Designing a Minibinder for a PqqD Family Protein from Emticicia

A phenylalanine on a β-strand is the landmark of this site on a PqqD family protein from Emticicia. The starting design, a 91-residue minibinder, gathers several side chains around its ring. Every structure and outcome described here is computed, and none has been measured.

Target sequence: MVFYYIRAIFADLKQYIFTVQTSTFTIENLQTKVNRNDEAFMVSGLGDEAVMMNLATGDFLGLNPVAADIWELTAQQVTIEYLIEQLLEKYDIDAEVCTTETLAYLQEMQKENMLIIAG

Starting design: ELKALLDVIRKNSKDSKDRGGLYGIYRASPNALIKPLDDDDDDLAEVLEVLLELFQAQVKSKDDGDDDEKERAEEVFEAFHEAIKAARKKQ

Here is the predicted structure of the unmutated complex.
Amino acid sequence: MVFYYIRAIFADLKQYIFTVQTSTFTIENLQTKVNRNDEAFMVSGLGDEAVMMNLATGDFLGLNPVAADIWELTAQQVTIEYLIEQLLEKYDIDAEVCTTETLAYLQEMQKENMLIIAG
Amino acid sequence: ELKALLDVIRKNSKDSKDRGGLYGIYRASPNALIKPLDDDDDDLAEVLEVLLELFQAQVKSKDDGDDDEKERAEEVFEAFHEAIKAARKKQ
């Protein structure tokens, strides 16, 4: 598949670092598997929202309903495609908007150490 | 209710994800949460302390935690409790 060739091309250290920093969550890698970083956070649900605490920093995080849904869906290892499918099933939203917004949000989760990329 | 805490987090965070209305994630540092307590907001302080106690209990009940991670978490909780006390005394 094209994805195997892309990974092989980016095997050198410079290309590998660039790929990790900029292209982890793109339309080309929706089969990437992710799960939430349970060890790093304490979480309390607030109806359909959530409040979290980063145990390493003491920072608090607030999640709106859609963000909280992703946290729950990533309780086990899933693909990005699966996440998008679940959100499209629950919310009446445009598929392209959902895809674009979910990819951006996963990047924010990674920035906040909320996400583990499994492959 | 923990909703007041969520509102404080939202108010004091840089929200780059609220455009389009799909995802909201708001981050507040310990200092950002402590700062509103200078305005004599005893209700917020009580909610924050209750939540911290809840999280402390969850950490103590974790089966997989190693002792160093649990000790670090307890240090964070203690520092937070002390910061809350100090902020309320500045009045």

That phenylalanine is target F60. The binder's strand pairs with the target backbone at F60 and G62, and the preceding loop reaches target N64 and the helices beyond. Each round mutates the binder and is judged against the best design so far, whose sequence carries forward unless replaced.

Round 1 introduces K17Q+L48I+Q58E and is expected to reduce affinity. Binder position 17, in the loop, loses its contact with target E108. In the third helix, I48 fails to reach target F60 as leucine does, and E58 only grazes target M42. Any of these losses could contribute.

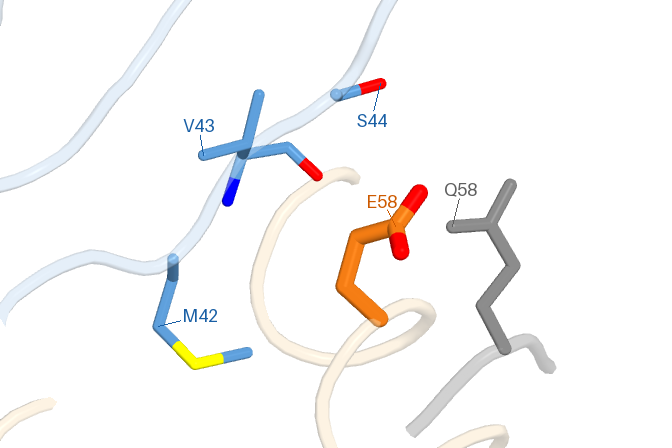
Q58E beside target M42, V43 and S44, with the old side chain gray, the new one orange and target residues blue. Here and below, any dashes link polar atoms that lie close in one sampled model; a bond that most other predictions lack is treated as absent in the text.

Round 2, Y26W+P30F+L48R, is expected to reduce affinity sharply. No reliable complex emerges, so only the original contacts offer clues. Binder Y26 pairs with target G62, while P30 and L48 rest against target G58 and F60. Larger rings may crowd the strand, and arginine brings charge to a nonpolar contact.

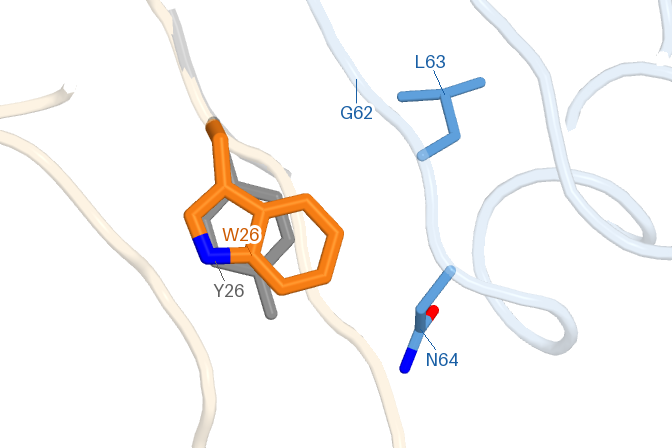
Y26W near target G62, L63 and N64.

With R19L+L22I+P30Y in round 3, a large drop in affinity is expected, and the binder's placement is uncertain. Binder R19 has no steady contact to lose, whereas L22 lies against target V66, I93 and E101. A ring again replaces P30, making that position a suspect, though an unproven one.

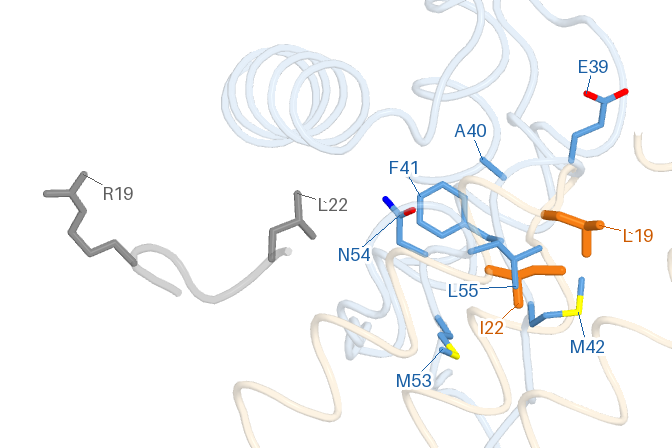
L22I and R19L, laid onto the earlier design's pose, with target E39 to M42 and M53 to L55.

Y23I+A28F+R72F, in round 4, is also expected to reduce affinity greatly. The modelled arrangement is too doubtful to interpret. Originally, binder Y23 nestles between target helices and hydrogen-bonds to target T102, A28 pairs with target F60, and R72 bonds to the backbone of target A56. Phenylalanine might overcrowd position 28.

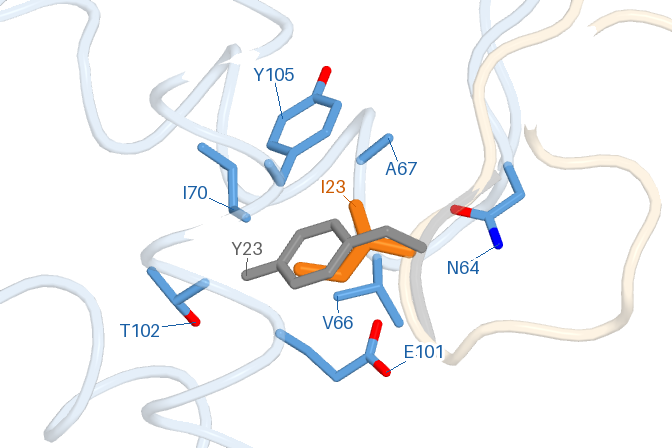
Y23I among target V66, A67, I70, E101, T102 and Y105.

Much lower affinity is expected from round 5, L2W+K3R+I25Y, which yields no dependable binding mode. Binder L2 and K3 sit by target L46, and I25 fits against target L63, Y105 and M114. The aromatic replacements may be too bulky for these spaces.

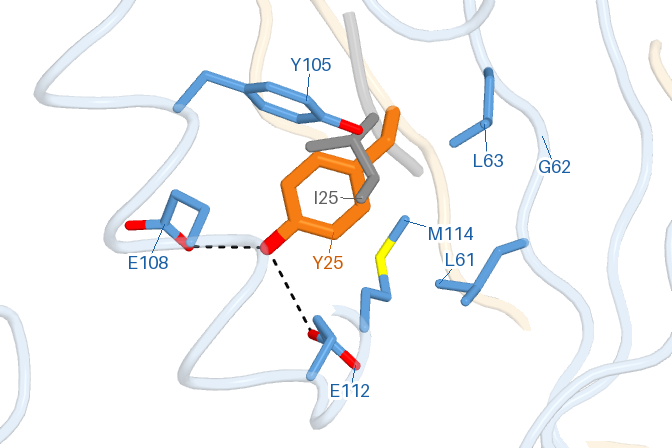
I25Y near target L63, Y105, E112 and M114.

Round 6 tests L6M+R27M+A28G, and a steep loss of affinity is expected. The binder finds no convincing position. Methionine replaces binder L6, which lies on target L46 and V51, and cannot reproduce the salt bridges from R27 to target D59 and E112. Glycine may also loosen the paired strand.

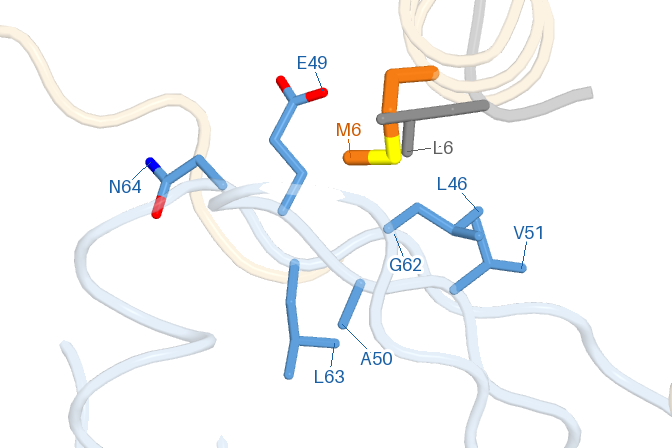
L6M near target L46, E49, V51 and G62.

In round 7, A28V+R72A+F80Y is expected to enhance affinity, and it becomes the best design so far. Binder V28, a residue well suited to strands, keeps the backbone pairing and adds side-chain contact with target F60. In the fourth helix, Y80 still touches target G58 and F60, reaches M53 and hydrogen-bonds to the G58 backbone. These gains plausibly outweigh the bond lost with R72.

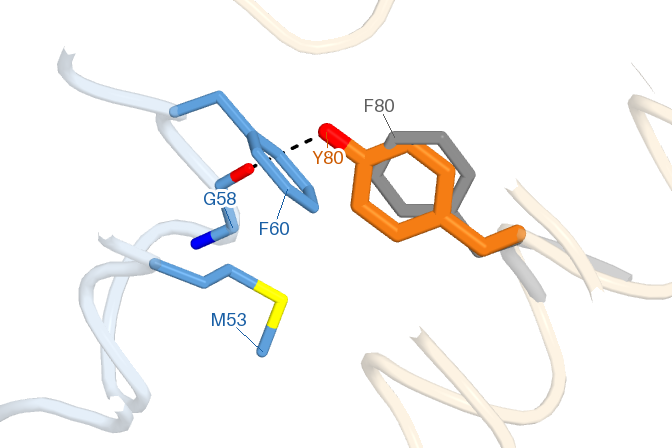
F80Y with target M53, G58 and F60, the old binder laid onto the new pose.

Round 8 brings Y23I+G24A+D38L, which is expected to enhance affinity and is carried forward. Binder I23 gives up target T102 but retains tyrosine's other neighbours, so this mutation alone seems unlikely to explain round 4. A24 preserves the backbone bonds to target N64 and adds packing there. L38 places a nonpolar side chain on target F3, while binder N31 and I34 meet R7 and I6 of the same target helix. The broader interface may account for the gain.

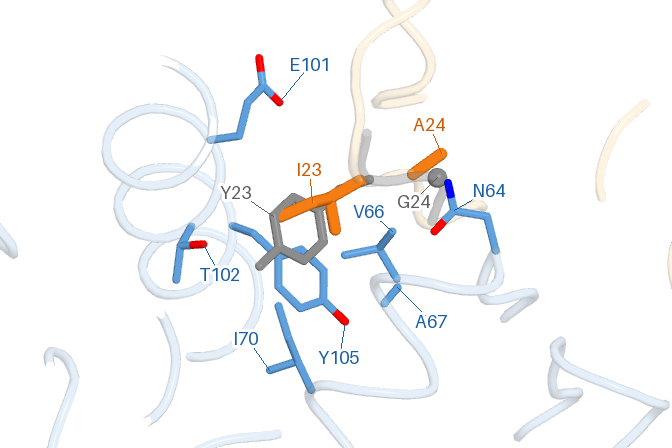
Y23I and G24A with target N64, V66, A67, I70, E101 and Y105.

For R27K+P30K+V59T in round 9, affinity is expected to fall heavily, and no trustworthy structure results. The mutations alter the salt-bridging R27, the proline now touching target F10, G58 and D59, and a valine on target M42 and L55. Every replacement of binder P30 has accompanied a large predicted loss, though never in isolation.

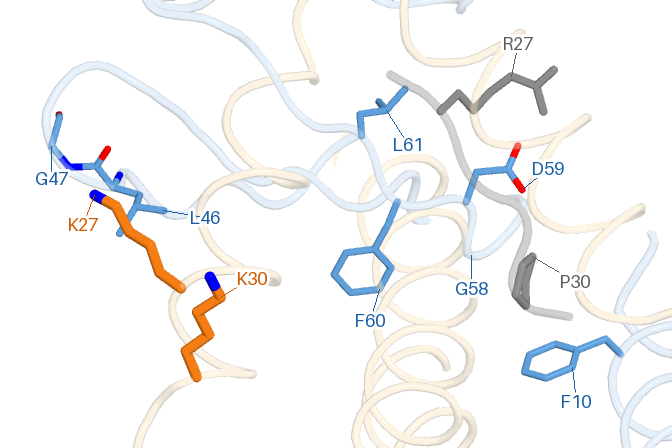
R27K and P30K, laid onto the earlier design's pose, near target F10 and G58 to L61.

Round 10, R27Q+L48A+Q58F, is expected to reduce affinity substantially. Binder Q27 trades salt bridges for hydrogen bonds to target D59 and E112, and A48 is too short to reach target F60. F58 spreads across the target sheet, but the binder shifts and loses contacts with target I6, R7 and F10. The new packing may come at their expense.

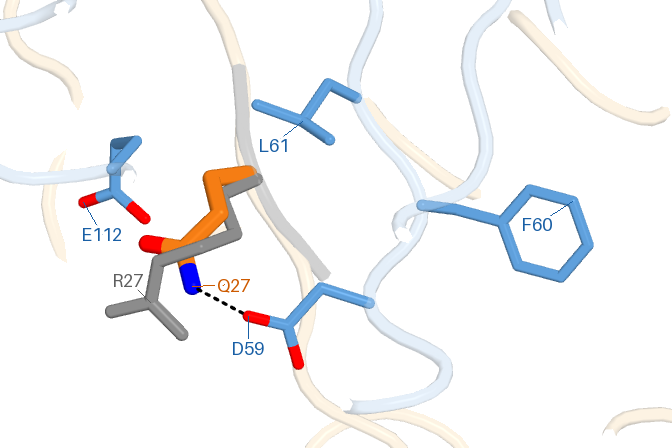
R27Q with target D59, F60, L61 and E112.

L22F+R27K+A79D, in round 11, is expected to leave affinity about the same and is not retained. Binder F22 additionally reaches target Y91 and C98. K27 keeps the salt bridge to target E112 but not to D59, and D79 loses alanine's contact with target F10. Gains and losses may cancel.

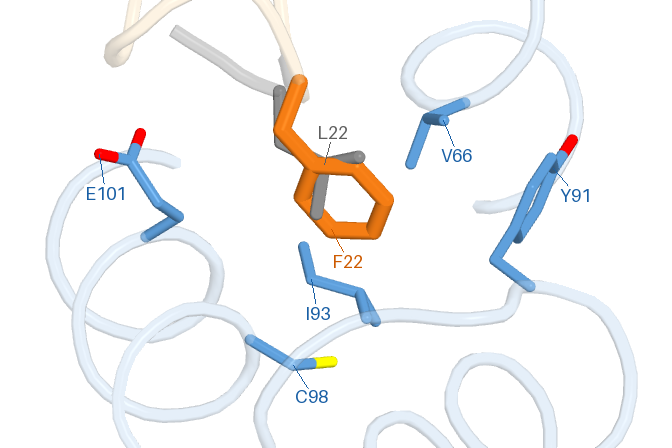
L22F among target V66, Y91, I93, C98 and E101.

Little change in affinity is expected from A24G+R27K+S29P in round 12, so the best design so far stands. Binder G24 keeps the backbone bonds to target N64, K27 again bridges to target E112, and P29, like serine, only brushes target D59. Lysine appears tolerable at 27, which points toward the other mutations in round 9.

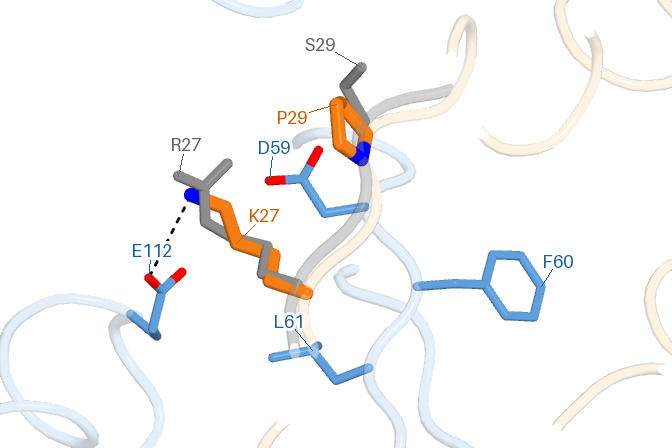
R27K and S29P near target D59, F60, L61 and E112.

Round 13 combines N31W+L51F+E75M, with no appreciable effect expected on affinity, and is set aside. Binder W31 extends from target R7 onto F3 and I6, while F51 leaves target F60 for S44, L46 and V51. M75 remains marginal to target L13. Contacts also shift elsewhere, and the larger rings bring no evident net benefit.

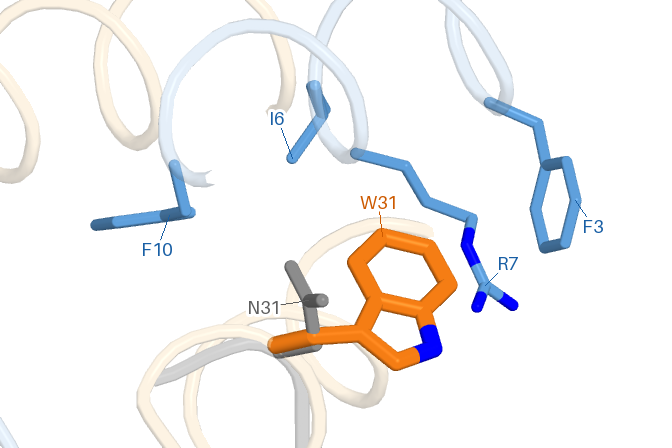
N31W against target F3, I6, R7 and F10.

I9T+R10K+Y26F follows in round 14 and is expected to reduce affinity severely. The smaller, polar binder T9 loses isoleucine's packing on target V51, F60 and L61, although K10 maintains the salt bridge to target E49. The binder shifts, and F26 touches target G62 without the backbone bond. Since tyrosine's hydroxyl does not make that bond, its loss probably reflects the displacement.

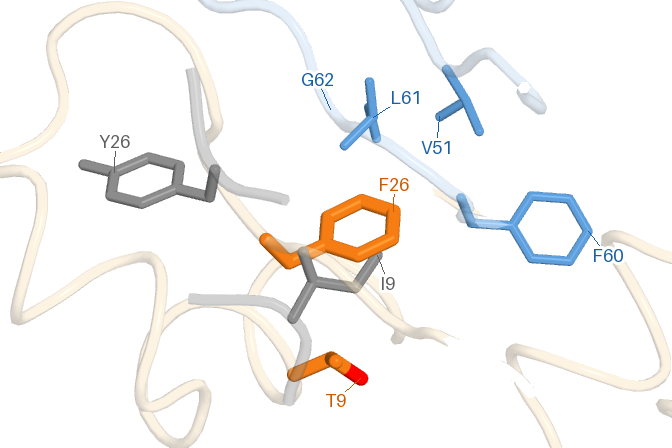
Y26F and I9T with target V51, F60, L61 and G62, the old binder laid onto the new pose.

Round 15, L22I+I25M+E69Q, is expected to enhance affinity and becomes the best design so far. Binder I22 leaves target V66 but gains a backbone hydrogen bond to target E101. The flexible M25 keeps target L63, Y105 and M114 while exchanging L61 for E112. Q69 removes a negative charge near target E39 and settles against target Y16. Relief of that repulsion may help, but the contributions cannot be separated.

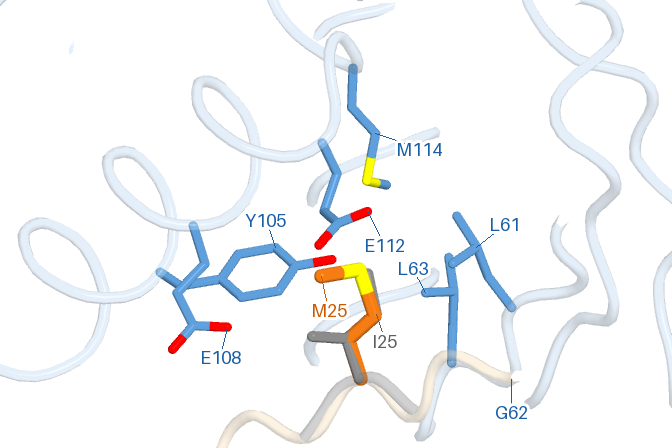
I25M among target L61, L63, Y105, E112 and M114.

Lower affinity is expected with K3E+L6K+A24S in round 16. Binder E3 loses target L46. K6 forms a salt bridge to target E49 but abandons leucine's packing on L46, V51 and G62, and binder L48 and L52 lose target F60. S24 adds a hydrogen bond to target N64, yet the new polar interactions apparently fail to repay the lost packing.

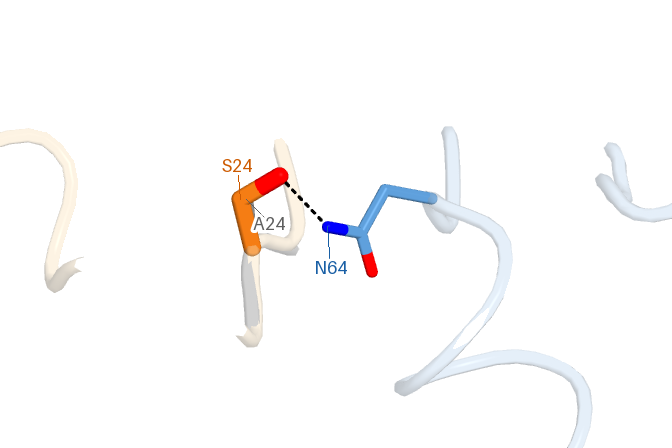
A24S beside target N64.

In round 17, R27K+F55L+V76N is expected to reduce affinity by a wide margin. Binder K27 retains both salt bridges, so the other mutations are likelier causes. Leucine at binder 55 keeps target M42 and F60 but loses V43, S44 and M53. Binder N76 exchanges packing on target L13 and M53 for hydrogen bonds to the backbone of target L55 and A56. Both mutations thus withdraw from target M53.

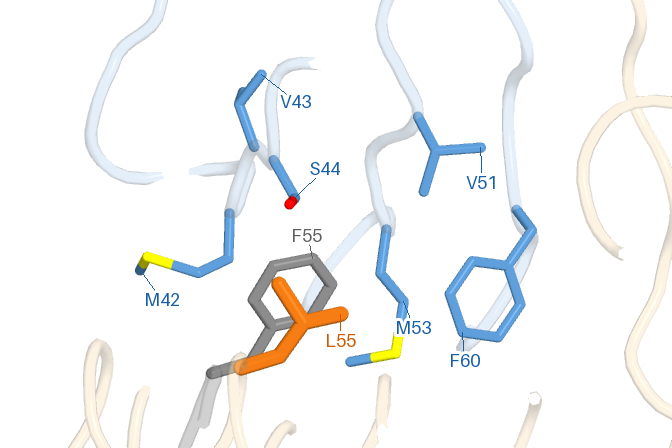
F55L over target M42, V43, S44, V51, M53 and F60.

Round 18 tries A24G+R27I+L33Q, for which affinity is expected to hold roughly steady, and the best design so far stays. Binder G24 again preserves its backbone bonds, and I27 lies against target D59, L61 and E112 without salt bridges. Q33 loses target F60, but binder L5 and I34 now touch it, perhaps compensating. Charge at 27 therefore seems dispensable here.

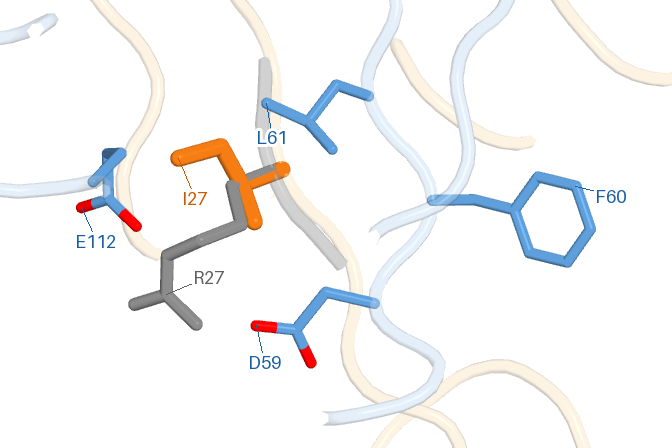
R27I against target D59, F60, L61 and E112.

R10H+Y26I+F55A, in round 19, is expected to reduce affinity drastically, leaving the complex poorly defined. Binder R10 by now scarcely reaches target E49, while Y26 pairs with target G62. Alanine removes the ring of F55 from the target sheet, a plausible cause consistent with round 17.

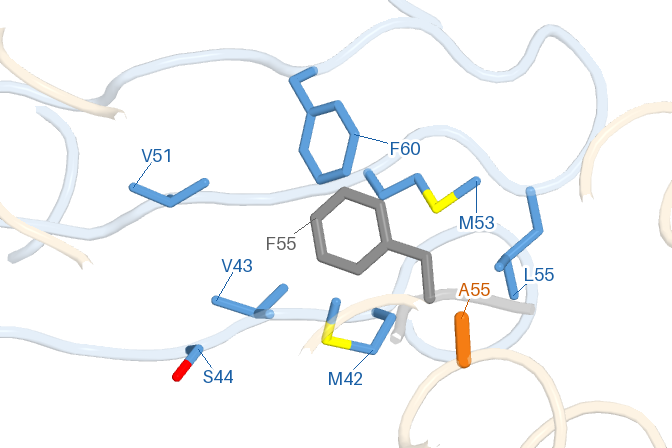
F55A near target M42, V43, S44, M53 and F60.

The best design overall is that of round 15, which carries L22I+Y23I+G24A+I25M+A28V+D38L+E69Q+R72A+F80Y. Its interface is confidently modelled, and its predicted affinity is far above that of the start.

Final design: ELKALLDVIRKNSKDSKDRGGIIAMYRVSPNALIKPLLDDDDDLAEVLEVLLELFQAQVKSKDDGDDDQKEAAEEVFEAYHEAIKAARKKQ

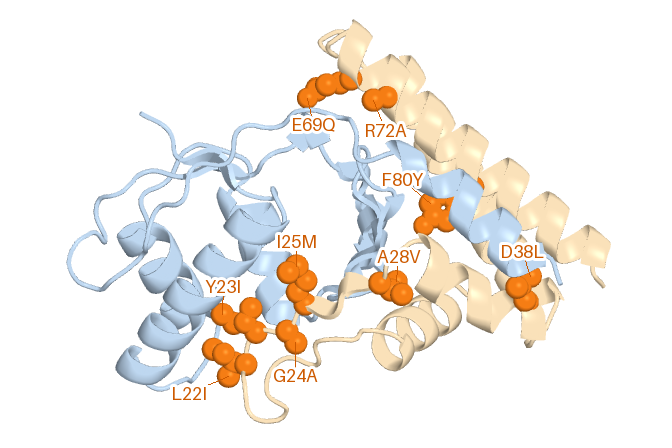
The whole final complex, with the target pale blue, the binder pale orange and side chains that differ from the start as orange spheres.

The predictions favor a binder whose backbone pairs with target F60, G62 and N64 through positions 28, 26 and 24, with nonpolar side chains enclosing F60 and covering M53. Because mutations come in groups, individual preferences remain inferences. The favored set includes aliphatic residues at binder 6, 9, 48 and 76, valine at 28, phenylalanine at 55, and tyrosine at 80, whose hydroxyl can reach the target G58 backbone. Against the target helices, the predictions favor isoleucine at binder 22 and 23, methionine at 25, leucine at 38 and neutral glutamine at 69. Position 24 accepts alanine or glycine, and 27 accepts arginine, lysine or isoleucine.

The predictions weigh against replacing binder P30 or Y26, shrinking F55, placing bulky rings at 25 or 28, and putting polar residues at 6, 9 or 76. An added hydrogen bond or salt bridge is not expected to enhance affinity on this target if it costs the nonpolar packing around the sheet.